# Shaping a nanobody to a YceI-like protein

The surface this nanobody covers is made mostly of β-strands, with hydrophobic side chains lying among polar and charged ones. It belongs to a lipid/polyisoprenoid-binding YceI-like domain-containing protein from a Flavobacteriaceae bacterium. All structures and binding effects described here are computed, not measured.

Target sequence: MKKTLLFTLLISVNLCSQEFWEIDSNSSFIKYSGNHFLHNWDAQNDEISGLLNIENGTIDNVGVIAKVKDFNSGNSSLDSNAMRVVEALQYPNVIFRSSLIEQNDDRVYLEGVLEFHGIKQNLKVEGKIESLEDQIKINMDFIIKLSDFEIKRPSLLFRKVEDEILVEINLNFDPA

Starting nanobody: EVQLVESGGGLVQAGGSLRLSCVASGITLSKAITAWYRQPPGNERDWVATIYDDDTGYADSVKGRFTVSRDNAKNTLYLQMNSLEPEDTATYYCWDLLRDIWGQGTLVTVSS

Structure prediction before any mutation:
Amino acid sequence: MKKTLLFTLLISVNLCSQEFWEIDSNSSFIKYSGNHFLHNWDAQNDEISGLLNIENGTIDNVGVIAKVKDFNSGNSSLDSNAMRVVEALQYPNVIFRSSLIEQNDDRVYLEGVLEFHGIKQNLKVEGKIESLEDQIKINMDFIIKLSDFEIKRPSLLFRKVEDEILVEINLNFDPA
Amino acid sequence: EVQLVESGGGLVQAGGSLRLSCVASGITLSKAITAWYRQPPGNERDWVATIYDDDTGYADSVKGRFTVSRDNAKNTLYLQMNSLEPEDTATYYCWDLLRDIWGQGTLVTVSS
């Protein structure tokens, strides 16, 4: 009795799962707060574009771009002066791109490059992350220094604007 | 592997027009934030235009003369350059924000 061995060739196909999520500008913002001896101000940008790449179920990287002109303090003279100070006509974009993202529970750690005023600076920040079925929320606070971006700090009443700027990030991503 | 390939550069007289192309592979341009940059001889790379979805942005020096667009079927980014001036002479690059991928560049020379 001869048994014919039927050899079935199994072709294993390695599927890489890649998803892109995009910033929902209606629910996302970047806010900065500046300080001077006599007054403080903030400005908010609600016109943010960005993409988040998920590869094999893990957030792989994120890119964010915003126009300097879209930061609004509620004071048009302040906004015009800010644009002149950061030379927004020559350097109209603020760009962040991650090089490392690590998530542990509700915490996220980001390393990347922030480009502002034509100057690139390494940025290492930690924040909160919430992953839902159809939404990813990232919230962060961090400090930048105007001098690190070669910005000449303006003076008011013989005192310069403080070098440190507090940045608050609230980003909501939807599946693209 | 993600790749961006520019083409369409060349020598053109002032007042002329050129259309640059950037063919993408490994990414879908309709889901990308992409831009054109240019590097004049001996100078830094300058931002020219950005496109994401239906939103576009332009450097003031090119606004009204240059138009960025995308053909999703060909996965190709375009830069239409009109009313060219000698100061537009540069190597033009396309760029993908998310991956920081640059093309090899295409040289545009505008002669008087």

Residues are numbered sequentially along each chain, without an antibody numbering scheme. In the starting model, the binder's CDR3 lies across target F20, L51, G63, I65, I95 and R97. CDR1 covers target S49 to L51, CDR2 reaches target E22 and L51, and framework W47 rests on target P92 and N93. Each mutant is compared with the reference, the best design so far, beginning with this one.

## R99T

Q: Binder R99, in CDR3, leans on target F20. What happens if it becomes threonine?

A: Predicted binding is essentially unchanged, and the reference stays. T99 has no steady partner on the target, which suggests that the arginine's contact with F20 contributes little.

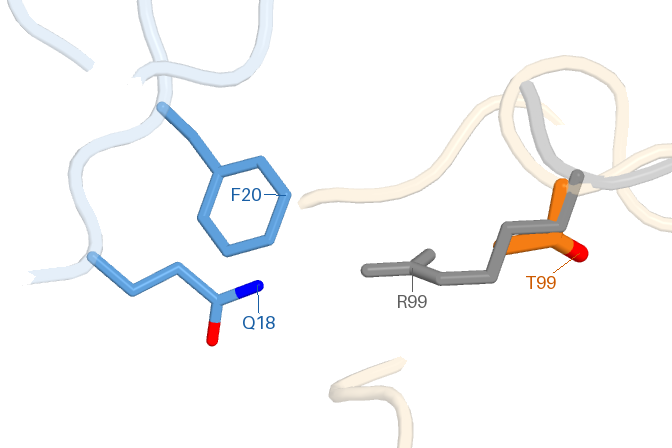
R99T near target Q18 and F20, with the old side chain in gray, the new one in orange and target residues in blue. Here and below, any dashes link polar atoms that lie close in one sampled model; the discussion ignores those that don't recur across predictions.

## D100T

Q: How does threonine fare next door, in place of binder D100?

A: This mutant is predicted to bind far worse. The aspartate lies against target R97 and forms a salt bridge with it, whereas the mutant cannot be placed reliably on the target. Losing the charge pair may contribute.

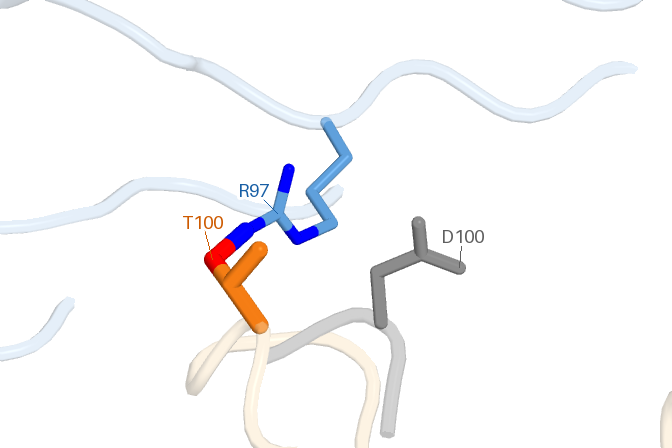
D100T beside target R97.

## I33H

Q: What does histidine do in place of I33 in the binder's CDR1?

A: The calculation strongly disfavors it. Isoleucine covers target S49, G50 and L51, where the glycine leaves room for a close approach. No dependable arrangement emerges with histidine, whose flat, polar ring may suit this patch poorly.

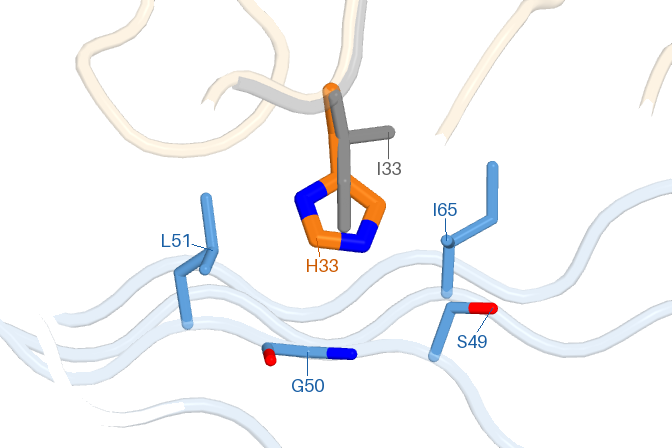
I33H, overlaid on the reference pose, with target S49, G50, L51 and I65.

## D100F

Q: An aromatic ring can stack against arginine. What if binder D100 becomes phenylalanine?

A: Predicted binding is greatly reduced. The aspartate's pairing with target R97 gives way to an uncertain complex, with no evidence of stacking. The ring may be too bulky here.

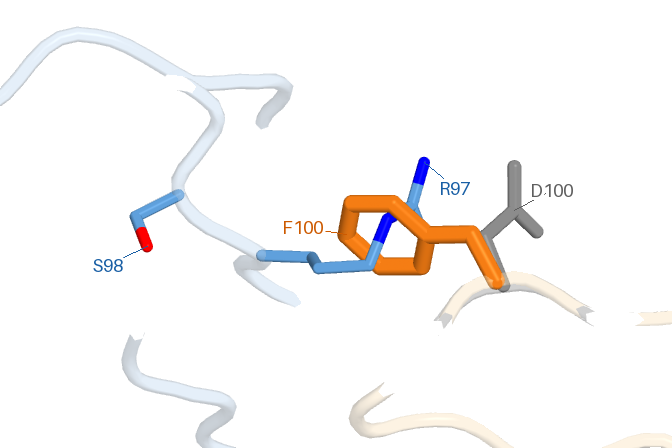
D100F, superimposed on the reference pose, near target R97 and S98.

## L97F

Q: Suppose binder L97, in CDR3, grows into phenylalanine. What follows?

A: The swap is predicted to destabilize the complex severely. Leucine sits against target G63 and I65, and a rigid ring may not fit that space. The mutant's position is too uncertain to confirm a clash.

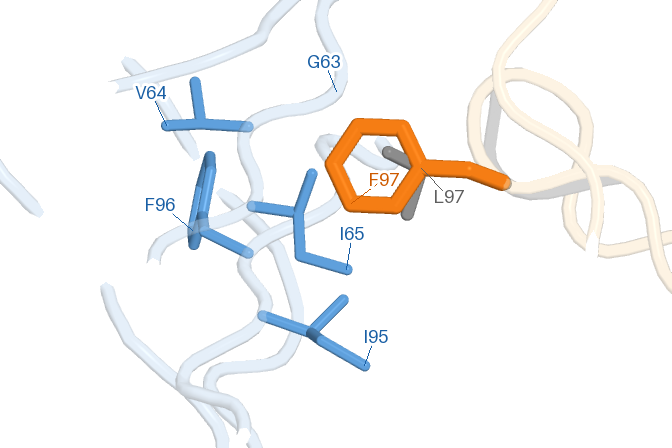
L97F, laid onto the reference pose, with target G63, V64, I65, I95 and F96.

## T50S

Q: What is the effect of removing a methyl group from the binder's CDR2, with T50S?

A: The mutant is predicted to bind worse, so the starting design remains the reference. Threonine only grazes target I65, yet serine leaves the complex poorly defined. So faint a contact does not explain the loss.

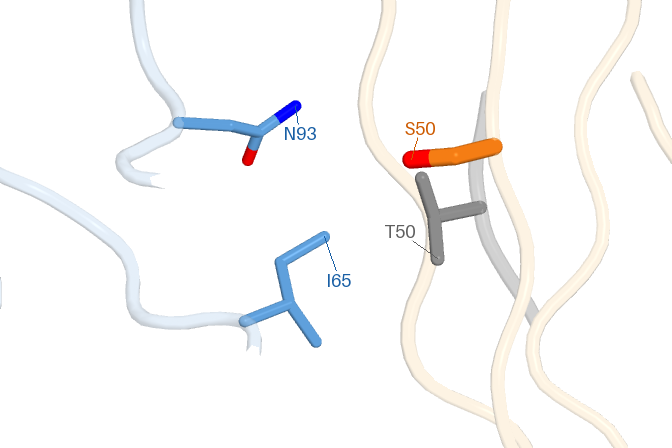
T50S near target I65 and N93.

## D53K

Q: What comes of reversing a charge in the binder's CDR2, with D53K?

A: Predicted binding is improved, and this mutant becomes the reference. The aspartate has no steady target contact, while lysine forms a salt bridge with target E22. Its length and positive charge probably let it use an acidic partner that aspartate could not.

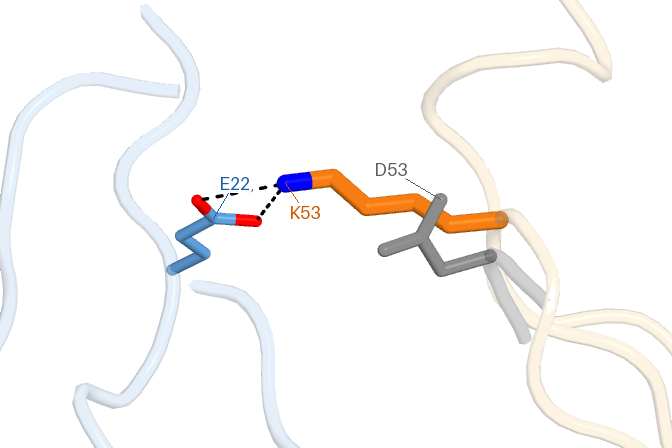
D53K beside target E22.

## A32P

Q: How does the binder's CDR1 respond when A32 becomes proline?

A: This mutant is predicted to bind much worse. Alanine just brushes target L51, and the proline version has no trustworthy placement. Proline restricts the backbone and removes an amide hydrogen, so a change in loop shape is plausible.

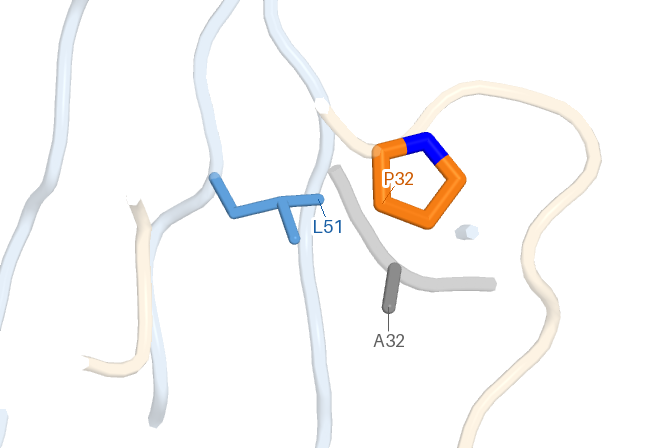
A32P near target L51.

## L97V

Q: What if binder L97 is shortened to valine?

A: The swap is heavily disfavored by the calculation. Leucine reaches target G63 and I65, but no convincing complex forms with valine. Since larger phenylalanine also fares badly, the site seems to need leucine's shape as well as its hydrophobicity.

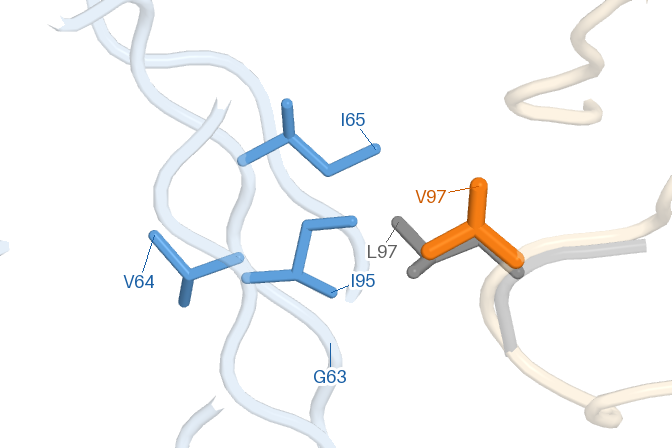
L97V with target G63, V64, I65 and I95.

## W95Y

Q: W95Y trades one aromatic residue for another in the binder's CDR3. What is the result?

A: Predicted binding is sharply reduced. Tryptophan rests on target I95, while the tyrosine mutant's contacts cannot be assigned with confidence. A single ring may cover the isoleucine less well, or give the loop less support.

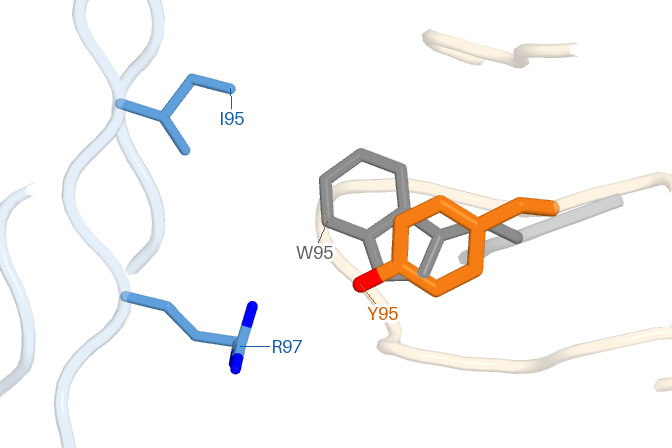
W95Y near target I95 and R97.

## R99V

Q: With K53 now in the binder, what does valine do in place of its R99?

A: Predicted binding stays about the same, and the swap is not kept. In this reference, arginine only skims target Q18, F20 and N53. Valine makes no lasting contact, and although binder L97 gains packing against target V64, no net benefit appears.

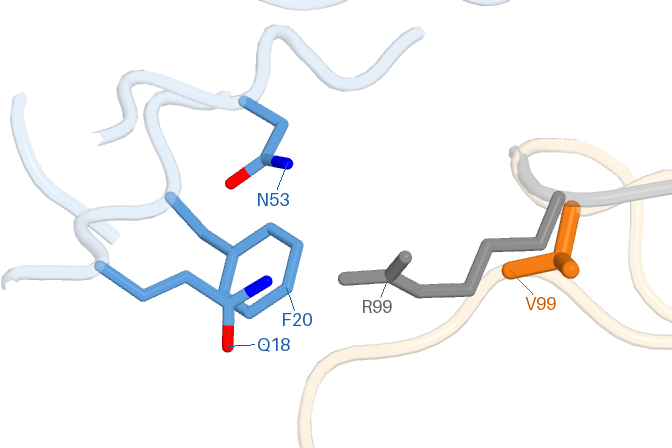
R99V with target Q18, F20 and N53.

## R99T alongside K53

Q: And what does R99T do in the binder that carries K53?

A: This time it is predicted to stabilize the complex, and it joins K53 in the reference. Arginine's glancing contacts with target Q18, F20 and N53 give way to a light touch on target R97. That hardly explains the gain, but it shows that one swap can fare differently in different backgrounds.

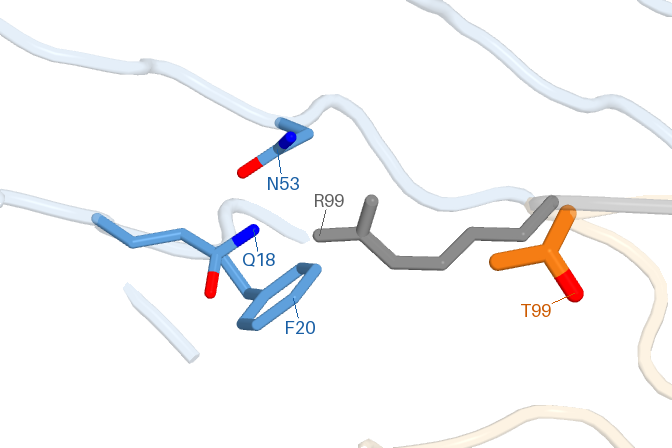
R99T with target Q18, F20 and N53.

## D100P

Q: What happens when proline replaces binder D100?

A: Predicted binding is roughly unchanged, and the reference keeps aspartate. Proline still lies against target R97 without the salt bridge, so that bridge appears dispensable here. Proline may compensate by constraining the loop. Threonine and phenylalanine were tried before K53 and T99 arrived, so the background could also matter.

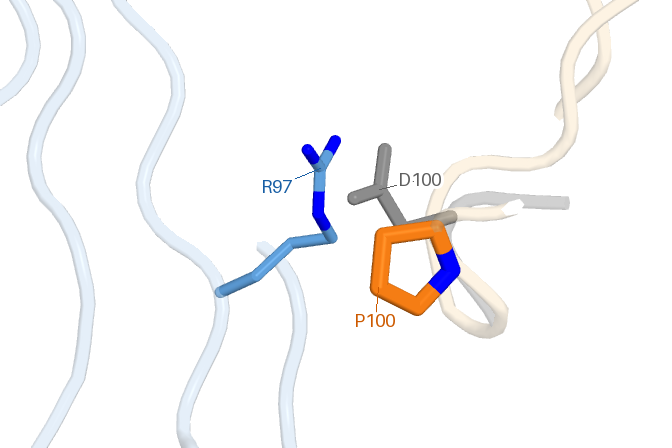
D100P beside target R97.

## A32V

Q: Back in CDR1, how does valine fare in place of binder A32?

A: The calculation favors it, and V32 is carried forward. Alanine's faint contact with target L51 is replaced by packing against target F20, and binder K31 settles against that ring too. Valine plausibly adds hydrophobic surface without proline's backbone restrictions.

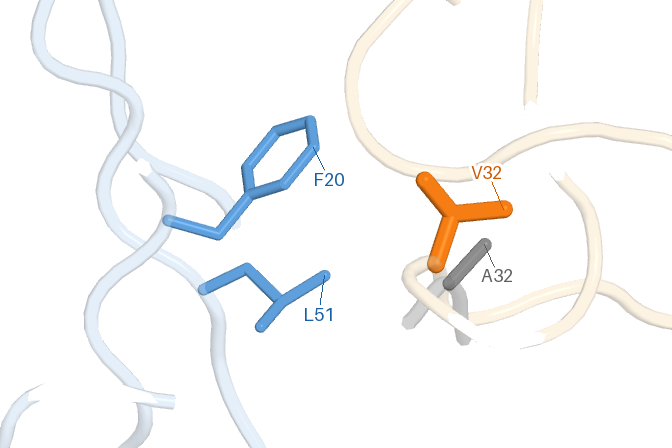
A32V with target F20 and L51.

## L98F

Q: What if binder L98, in CDR3, becomes phenylalanine?

A: The mutant is predicted to bind far worse. Leucine nestles among target F20, L51, N61 and V62, with a backbone hydrogen bond to N61. With phenylalanine the binding arrangement is unresolved, perhaps because the ring crowds this site.

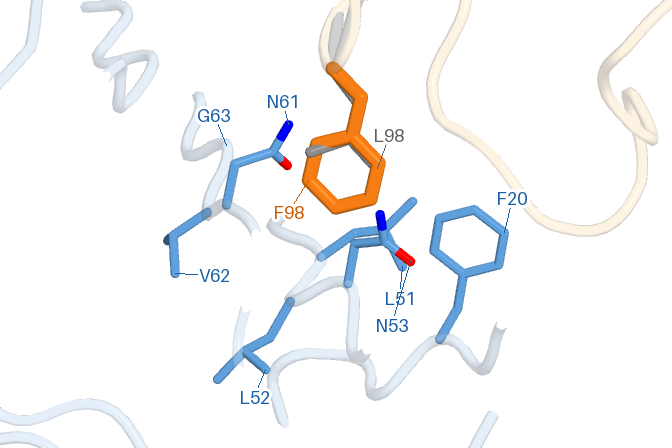
L98F among target F20, L51, L52, N53, N61, V62 and G63.

## L98N

Q: Asparagine is closer to leucine in size, and polar. What does L98N do to the binder?

A: It is predicted to destabilize the complex greatly. No reliable fit replaces leucine's contacts with target F20, L51, N61 and V62. Burying an amide among hydrophobic groups is probably costly, so both shape and nonpolar character seem to count.

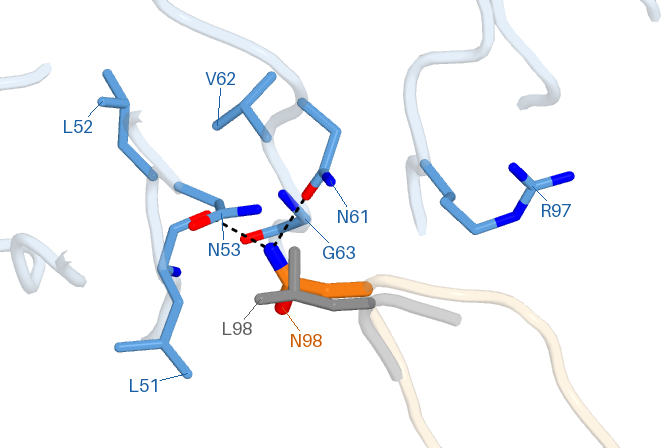
L98N among target L51, L52, N53, N61, V62, G63 and R97.

## G57D

Q: What results from giving the binder's CDR2 an extra side chain, with G57D?

A: This mutant is predicted to bind better and takes over as the reference. Glycine has no steady target contact, whereas aspartate lies against target K67 and forms a salt bridge with it. Complementary charge is the likely benefit.

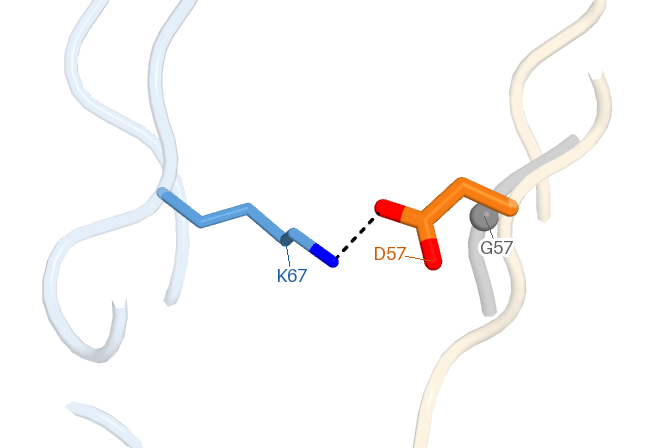
G57D beside target K67.

## D57W

Q: How does tryptophan compare with that new aspartate at binder position 57?

A: Predicted binding is reduced, so D57 stays. Tryptophan contacts target I65 and K67 and hydrogen-bonds to target N93, but the salt bridge is gone. Binder I33 and L97 gain packing with target I65, and binder Y52 with target S49. Meanwhile, binder K31 and Y52 lose packing with target F20 and E22, respectively, and binder E44 loses its hydrogen bond to target Y91. The new contacts apparently do not repay these losses.

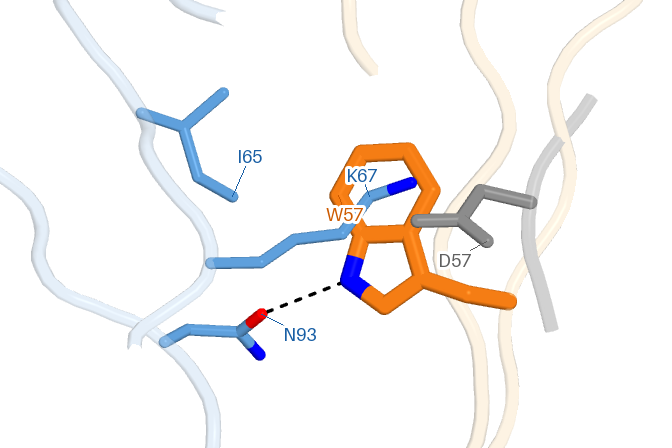
D57W with target I65, K67 and N93.

## What this target wants from a binder

The best design carries A32V, D53K, G57D and R99T. It is predicted to bind far better than the starting nanobody, and its interface is modelled with confidence.

Final sequence: EVQLVESGGGLVQAGGSLRLSCVASGITLSKVITAWYRQPPGNERDWVATIYKDDTDYADSVKGRFTVSRDNAKNTLYLQMNSLEPEDTATYYCWDLLTDIWGQGTLVTVSS

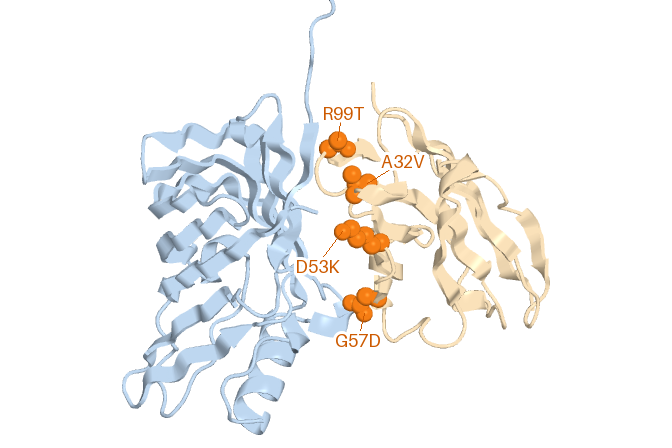
The final complex, with the target in pale blue, the binder in pale orange and the side chains that differ from the start as orange spheres.

The predictions favor a closely fitted hydrophobic center: binder I33 over target S49 to L51, binder W95 on target I95, binder L97 over target G63, and binder L98 among target F20, L51 and V62. A modest hydrophobic side chain, valine, at binder position 32 extends the coverage of target F20. Binder E44, W47 and Y52 also make contacts, though no swap tests them.

Around that center, the predictions favor complementary charges, with binder K53 facing target E22 and binder D57 facing target K67. Opposite target R97, binder position 100 accepts aspartate or, in the background tested, proline. Threonine is preferred to serine at binder position 50, and to arginine at 99 once K53 is present, for reasons the contacts leave unclear.

The calculations argue against resizing binder L97, L98 or W95, and against polar replacements for I33 or L98. They also disfavor proline at 32, threonine or phenylalanine at 100, and trading the aspartate at 57 for a bulky tryptophan.